Fitting a helical minibinder to CheW

How can a pair of helices cover exposed hydrophobic side chains while satisfying the polar groups around them? That is the problem posed by this site on CheW, a chemotaxis protein from Campylobacterota, where strands, loops and a helical stretch meet. Every structure here is computed, and every change in binding is a prediction rather than a measurement.

Target: MENNRDKAVSSSKITEFMTFELGAMKYAIELPKIKEILTYPDNITTLPNTSKWVKGLINSRGEVVPILDIRIKFNTGPAVYDENTSIITVITEDKRMIGIVVDLVDDVQKLDTSMLAQVAEMGSAIPPKYLKGYVRLDNNQMLVIMDIERVVDKEELQD

Starting binder: NELEDELEFLIESARSNFEFILEILSKAYRRYEDSGGSEEDDEEFEKALEEFIEMMETSIERINELLEKIEKQ

This is the structural model for those sequences.
């Protein structure tokens, strides 16, 4: 029979990631950190006199979710709001539910995180302190792993 | 059980988000004061606060719904 534990218990660190695009680059966030993905809505409650990347608030299934446009924070490209524009709602370790705006959400990838390369200057507009590393996919595309906890840290909203 | 876990998460998330959003609003109000303010900005703050309060009330309703489901088990 059937001890499958040898295969399942390998030291490999396979994790699922949701992939998305900002400008010309592909990024990813660990799937367990993601609560949901929404189309960018028409009815954001705007907050006056905030940083430009703070778009406002939405009500998502009875939860109040701040919406932050990370394209503006990192100047990754034009912050166009069209039918592809998406909100990835993440849950932080301190239990905040926060929506980030991205150009396009792609799909889920299973990645071996022990294979992340640490080269920080790969042409990403996002500074290395906000990144965990990157992986070259089988189709020769680069996938940059974002440190979402660092990106949406409370200190990032300091004046 | 799953309902009780869901309730605990919802309560923790609501508390954390309310605290974070209040911090955002506090900073926005401080910038408004520093810039001299305007009648249009006053109205935007009032609207934002009213909508935030309604969102908090909706969160409380969701919590009460989960409590009722747990009591019916």
């Amino acid at each position: 029979m059937e001890n499958n534990r040898d295969k399942a218990v390998s030291s490999s660190k396979i994790t699922e990631f949701m992939t998305f695009e900002l400008g010309a680059m592909k990024y990813a966030i660990e799937l367990p950190k993601i609560k949901e993905i929404l189309t960018y809505p028409d009815n954001i409650t705007t907050l006056p006199n905030t940083s430009k990347w703070v778009k406002g608030l939405i009500n998502s299934r009875g939860e109040v979710v701040p919406i932050l446009d990370i394209r503006i924070k990192f100047n990754t490209g034009p912050a166009v709001y069209d039918e592809n524009t998406s909100i990835i709602t993440v849950i932080t370790e301190d239990k905040r539910m926060i929506g980030i705006v991205v150009d396009l959400v792609d799909d889920v990838q299973k990645l071996d995180t022990s294979m992340l390369a640490q080269v920080a200057e790969m042409g990403s507009a996002i500074p290395p302190k906000y990144l965990k590393g990157y992986v070259r996919l089988d189709n020769n595309q680069m996938l940059v792993i974002m440190d979402i906890e660092r990106v949406v840290d409370k200190e990032e909203l300091q004046d | 059980n799953e309902l009780e876990d869901e309730l605990e998460f919802l309560i923790e998330s609501a508390r954390s988000n309310f605290e974070f959003i209040l911090e955002i609003l506090s900073k926005a109000y401080r910038r408004y004061e520093d810039s001299g303010g305007s009648e249009e900005d006053d109205e935007e703050f009032e609207k934002a606060l009213e909508e935030f309060i309604e969102m908090m009330e909706t969160s409380i309703e969701r919590i009460n719904e989960l409590l009722e489901k747990i009591e019916k088990q």

Each step mutates the parent, the best binder so far. Mutated residues always belong to the binder, and CheW residues are marked as the target's.

Step 1. Problem: Ala28, in helix 1, grazes target Pro48, Asn49 and Thr50. Would p.Ala28Leu change predicted binding? Solution: Yes, it binds more weakly, and the parent stays. No reliable pose emerges, so crowding of this target loop by leucine is only a guess.

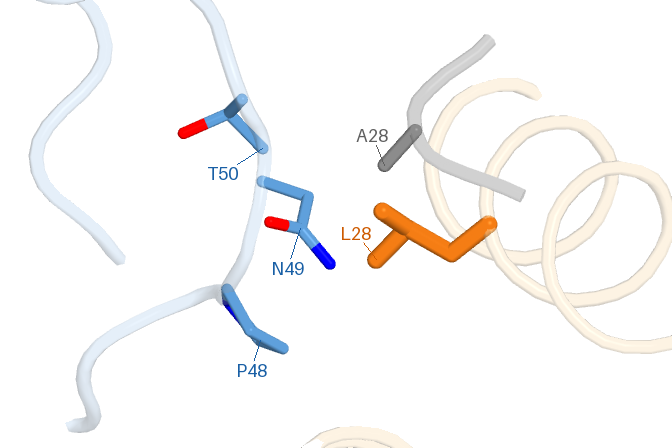
p.Ala28Leu near target Pro48, Asn49 and Thr50, with the old side chain gray, the new one orange and target residues blue. Each close-up shows one of several predicted models, with close polar atoms joined by dashes; the text follows the consensus of the predictions, so the two can differ.

Step 2. Problem: Glu12 brushes target Lys95; in helix 2, Ala48 skims target residues 45–47 and Phe52 rests on target Leu57 and Val64. Do p.Glu12Asn, p.Ala48Ile and p.Phe52Asn together cost predicted binding? Solution: Yes, a great deal, and they are dropped. The model cannot place the binder confidently. Replacing an aromatic ring with an amide over hydrophobic residues is a plausible cause, but it is not isolated.

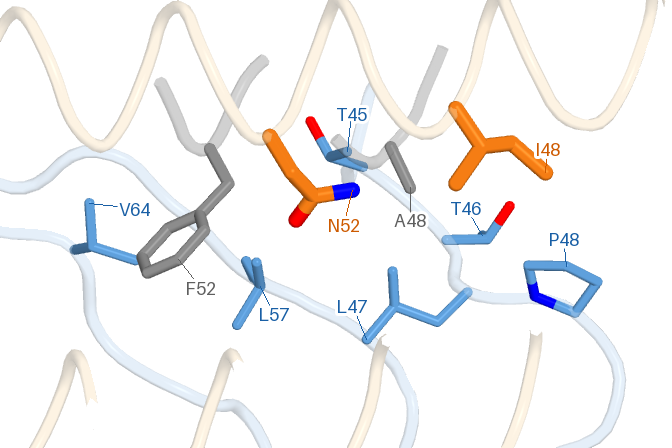
p.Ala48Ile and p.Phe52Asn with target Thr45 to Pro48, Leu57 and Val64.

Step 3. Problem: Phe9, early in helix 1, lies against target Ile91 and Met97. True or false: p.Phe9Tyr strengthens predicted binding. Solution: False; it is essentially unchanged, and the parent stays. The more polar ring meets target Lys95 instead, suggesting that the original contacts contribute little.

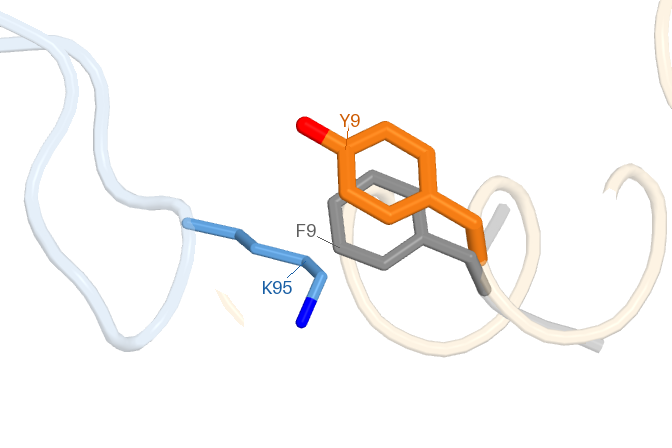
p.Phe9Tyr near target Lys95, with the old binder overlaid on the new pose.

Step 4. Problem: Glu12 only brushes target Lys95. What is the predicted verdict on p.Glu12Lys? Solution: Indifferent, so the parent stays. Lys12 is equally peripheral, and tolerance of a reversed charge suggests that this pair matters little.

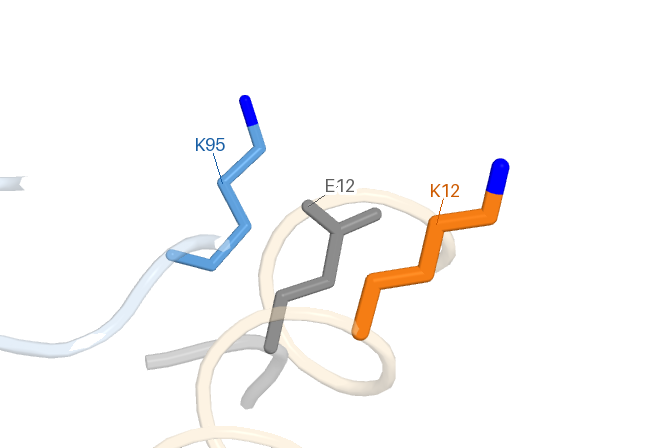
p.Glu12Lys beside target Lys95.

Step 5. Problem: Glu23, in helix 1, just reaches target Gln158. Would p.Glu23Asn alter modelled binding? Solution: No, hardly at all, and Glu23 is retained. The shorter asparagine makes no lasting contact, but there was probably little to lose.

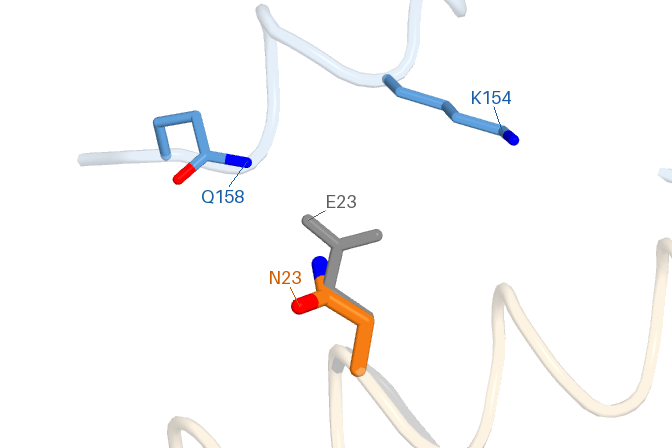
p.Glu23Asn near target Lys154 and Gln158.

Step 6. Problem: Ser59, in helix 2, hydrogen-bonds to the backbone of target Gly62. Does p.Ser59Thr cost any predicted binding? Solution: No, it brings a large gain and becomes the parent. Thr59 keeps the bond, while binder Ser13 gains one to target Glu63 and binder Arg31 loses its salt bridge to target Asp159. The added methyl may steady the hydroxyl, though the contacts do not explain so large an effect.

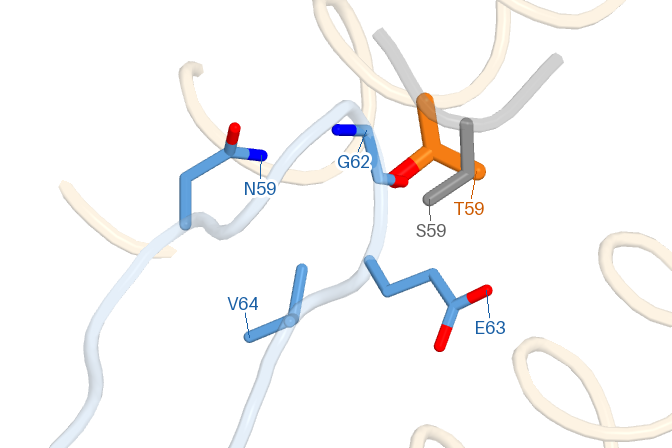
p.Ser59Thr with target Asn59, Gly62, Glu63 and Val64.

Step 7. Problem: Ser13, in helix 1, now hydrogen-bonds to target Glu63. True or false: p.Ser13Gln strengthens predicted binding. Solution: False; it becomes far weaker, and Ser13 stays. Glutamine loses the bond and only grazes target Glu63, Ile91, Lys95 and Met97. Binder Leu10 and Phe18 also lose contacts, suggesting that the longer side chain unseats the helix.

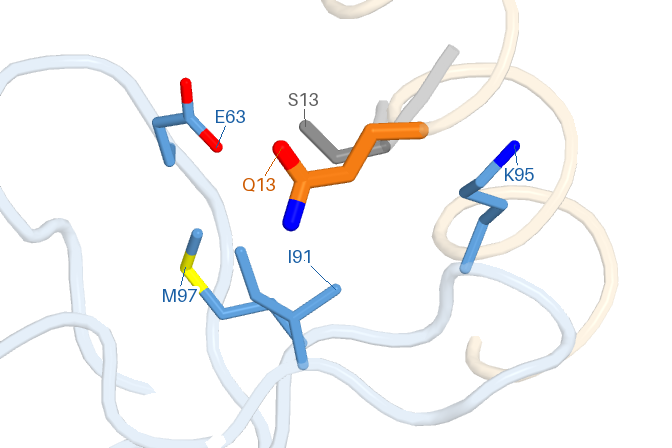
p.Ser13Gln among target Glu63, Ile91, Lys95 and Met97.

Step 8. Problem: Ser16, in helix 1, hydrogen-bonds to the backbone of target Asp94 and touches target Lys95 and Arg96. What is the predicted verdict on p.Ser16Ala? Solution: Favorable, with stronger binding and a new parent. Alanine gives up the bond but keeps both other contacts, and the Arg31 salt bridge returns. Its preference for helices and cheaper burial may outweigh the lost hydroxyl.

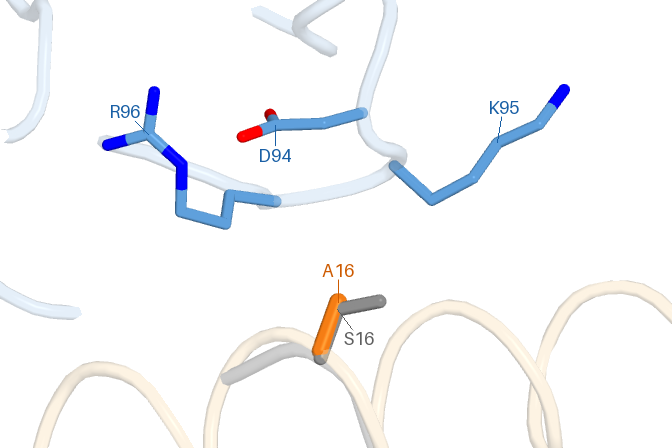
p.Ser16Ala beside target Asp94, Lys95 and Arg96.

Step 9. Problem: Phe45, in helix 2, leans on target Pro48. Would p.Phe45Leu change expected binding? Solution: No, not appreciably, and the parent stays. Leucine also reaches the proline, so an aromatic ring seems unnecessary.

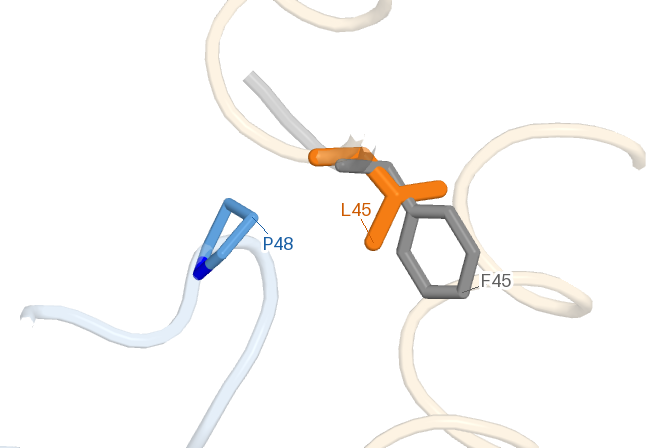
p.Phe45Leu against target Pro48.

Step 10. Problem: Leu25 grazes target Leu47, Arg31 bonds to target Asp159 and the backbone of target Asn49, and Glu51 touches target Thr45. Do p.Leu25Ala, p.Arg31Gln and p.Glu51Leu cost predicted binding? Solution: Yes, heavily, and all are discarded. Ala25 remains marginal, Gln31 touches target Asn49 without either bond, and Leu51 spreads onto target Leu57 and Asn59. The pose shifts; lost polar anchoring may contribute, but no mutation can be singled out.

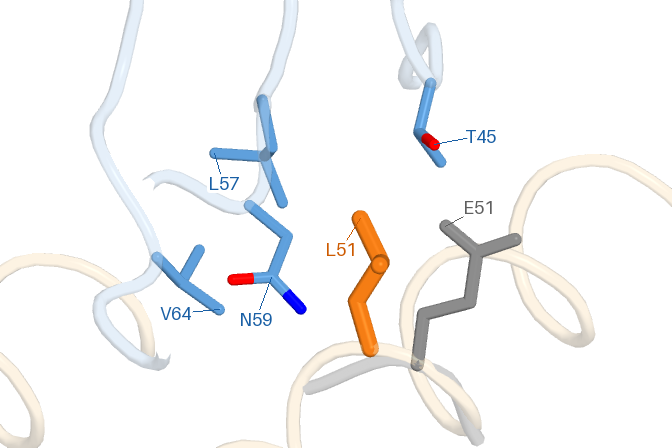
p.Glu51Leu with target Thr45, Leu57, Asn59 and Val64, the old binder overlaid on the new pose.

Step 11. Problem: Ile21 covers target Leu57, Val64 and Pro66; Glu44 touches target Pro48; Met55 spans target residues 57–59 and Val64. True or false: p.Ile21Val, p.Glu44Asp and p.Met55Phe strengthen predicted binding. Solution: False; it weakens, and the parent stays. In a shifted pose, Asp44 hydrogen-bonds to target Thr46, while Val21 and Phe55 both lose target Leu57. A shorter branch and a rigid ring may fit this hydrophobic patch less well.

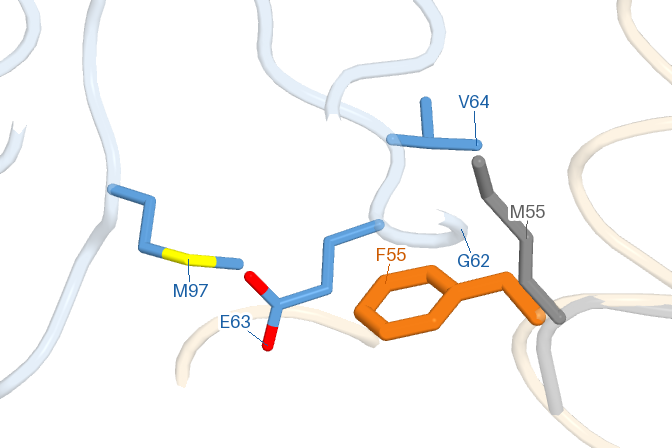
p.Met55Phe with target Gly62, Glu63, Val64 and Met97, the old binder overlaid on the new pose.

Step 12. Problem: In helix 1, Asn17 hydrogen-bonds to the backbones of target Val64 and Met97, Leu25 grazes target Leu47, and Lys27 brushes target Gln158. What is the predicted verdict on p.Asn17Thr, p.Leu25Phe and p.Lys27Ile? Solution: Favorable; binding improves and all three are kept. Thr17 retains the bond to target Met97 and meets target Pro66, Phe25 settles on target Leu47, and Ile27 reaches target Leu157. Binder Ser13 switches its bond to the backbone of target Lys95. Broader hydrophobic coverage probably helps, though the credit cannot be divided.

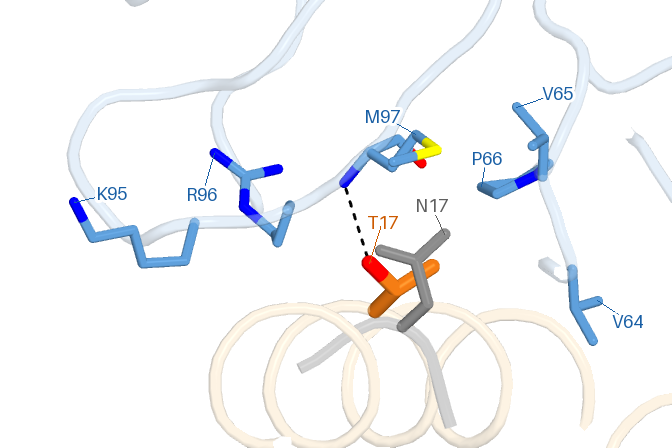
p.Asn17Thr among target Val64, Pro66, Arg96 and Met97.

Step 13. Problem: Tyr32 skims target Asn49, Thr58 touches target Gly62, and Arg62 touches that glycine while bonding to target Glu63 and the backbone of target Arg61. Would p.Tyr32Trp, p.Thr58Asp and p.Arg62Lys change predicted binding? Solution: Yes, it strengthens, giving a new parent. Trp32 stays peripheral, Asp58 hydrogen-bonds to target Asn59, and Lys62 preserves both of the arginine's bonds. Elsewhere, binder Phe25 reaches target Leu57 and binder Asp41 bonds to target Asn49. Better polar pairing may underlie the group's gain.

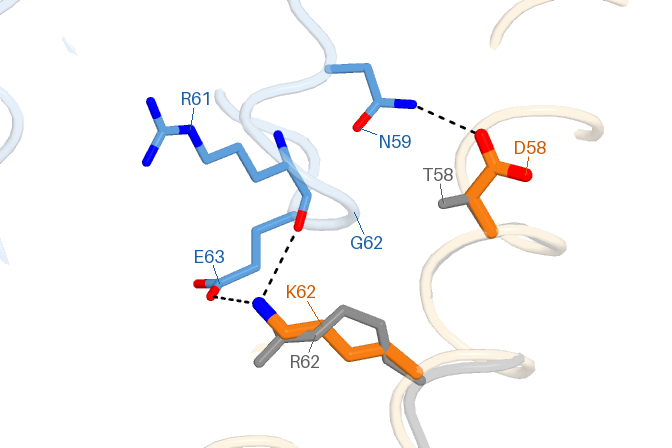
p.Thr58Asp and p.Arg62Lys with target Asn59, Arg61, Gly62 and Glu63.

Step 14. Problem: Ile21 covers target Leu57, Val64 and Pro66, Phe45 leans on target Pro48, and Glu51 hydrogen-bonds to target Thr45. Do p.Ile21Arg, p.Phe45Tyr and p.Glu51Ala cost predicted binding? Solution: Yes, the loss is large, and the parent stays. No dependable pose is found. Burying arginine's charge in the hydrophobic patch is the likeliest cause, although the other mutations may contribute.

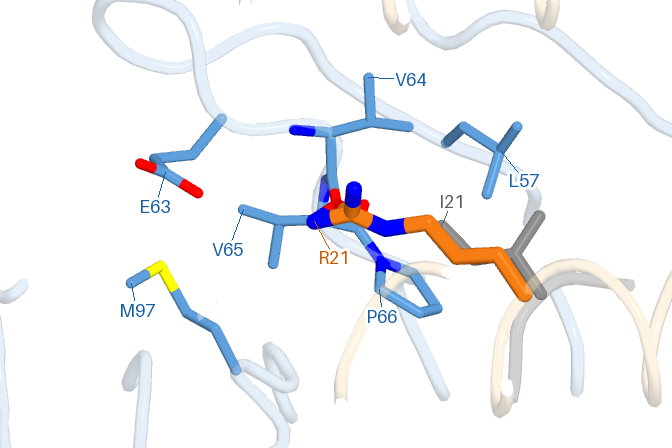
p.Ile21Arg near target Leu57, Val64 and Pro66.

Step 15. Problem: Phe9 rests on target Ile91. True or false: p.Phe9Glu strengthens modelled binding. Solution: False; it is essentially unchanged, and Phe9 stays. Glutamate makes no persistent contact, which, together with the tyrosine result, suggests a dispensable ring.

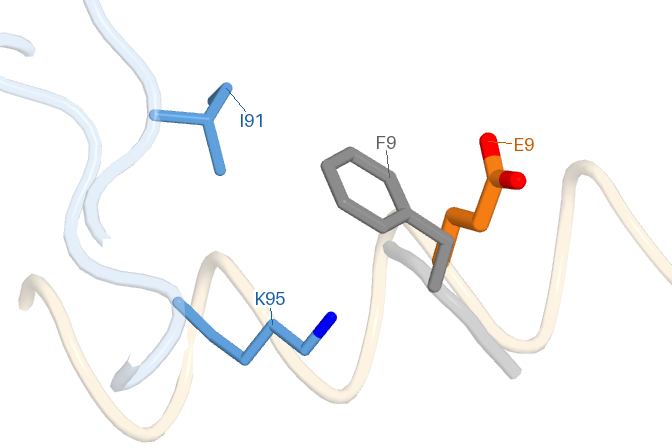
p.Phe9Glu near target Ile91 and Lys95.

Step 16. Problem: Glu12 lightly touches target Lys95. What is the predicted verdict on p.Glu12Thr? Solution: Indifferent, and the parent stays. Threonine sits more closely against the lysine, but contact at this edge apparently adds little.

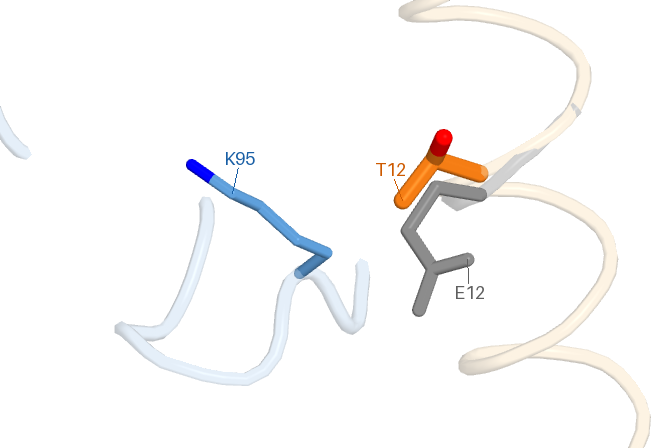
p.Glu12Thr beside target Lys95.

Step 17. Problem: Glu44, in helix 2, touches target Pro48. Would p.Glu44Asp alone change predicted binding? Solution: No, essentially not, and Glu44 stays. Aspartate keeps both charge and contact, which points to positions 21 and 55 as likelier sources of the loss in step 11.

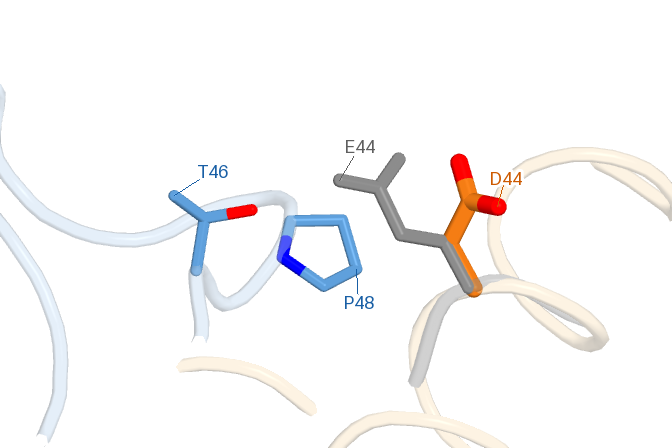
p.Glu44Asp near target Thr46 and Pro48.

Step 18. Problem: Phe25 covers target Leu47 and Leu57, Arg31 touches target Asn49 and hydrogen-bonds to target Ser51, and Ala48 meets target Leu47. Do p.Phe25Ile, p.Arg31Tyr and p.Ala48Glu cost predicted binding? Solution: Yes, severely, and they are dropped. Ile25 and Glu48 make no stable contact, and Tyr31 touches target Thr50 without the hydrogen bond. Uncovering the target's leucines and losing that bond could both contribute.

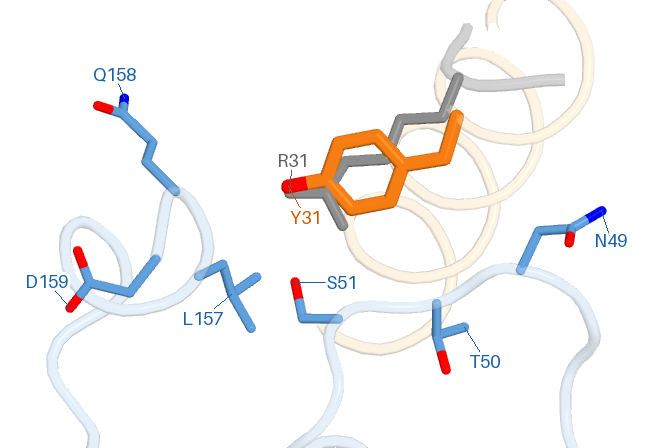
p.Arg31Tyr with target Asn49, Thr50, Ser51 and Asp159.

The best design combines steps 6, 8, 12 and 13. It is predicted to bind far better than the start, with a confidently modelled interface.

Final binder: NELEDELEFLIESARATFEFILEIFSIAYRRWEDSGGSEEDDEEFEKALEEFIEMMEDTIEKINELLEKIEKQ

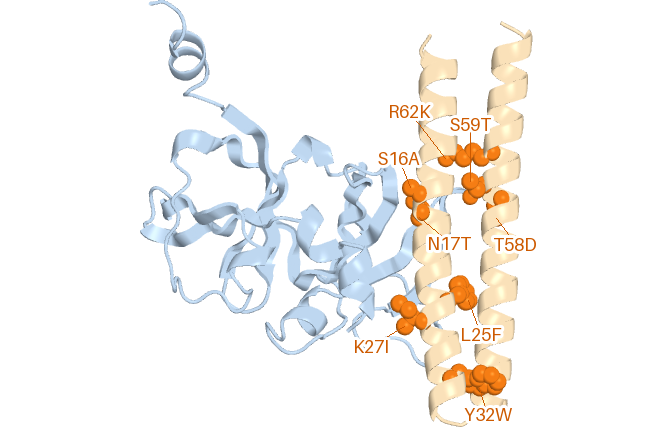
The final complex, with the target pale blue, the binder pale orange and side chains that differ from the start as orange spheres.

What does CheW want? The predictions favor a hydrophobic center: binder Phe18, Ile21, Phe25, Phe52 and Met55 over target Leu47, Leu57, Val64 and Pro66, with binder Phe20, Ile24 and Ile27 covering target Leu157. Much of this rests on modelled contacts and grouped mutations.

Close to the target's backbone, they favor compact binder residues: Ser13, Ala16, Thr17 and, with the clearest single gain, Thr59. Around the rim, they favor polar partners, with binder Arg31, Glu51, Asp58 and Lys62 pairing with target Ser51, Thr45, Asn59 and Glu63, respectively. Binder positions 9, 12, 23, 44 and 45 tolerate the single mutations tried.

The predictions argue against enlarging binder Ser13 to glutamine or Ala28 to leucine. Less certainly, because the mutations came in groups, they discourage charged or polar side chains at binder positions 21 and 52, a rigid ring at 55, a smaller side chain at 25, and replacing Ala48, Arg31 or Glu51.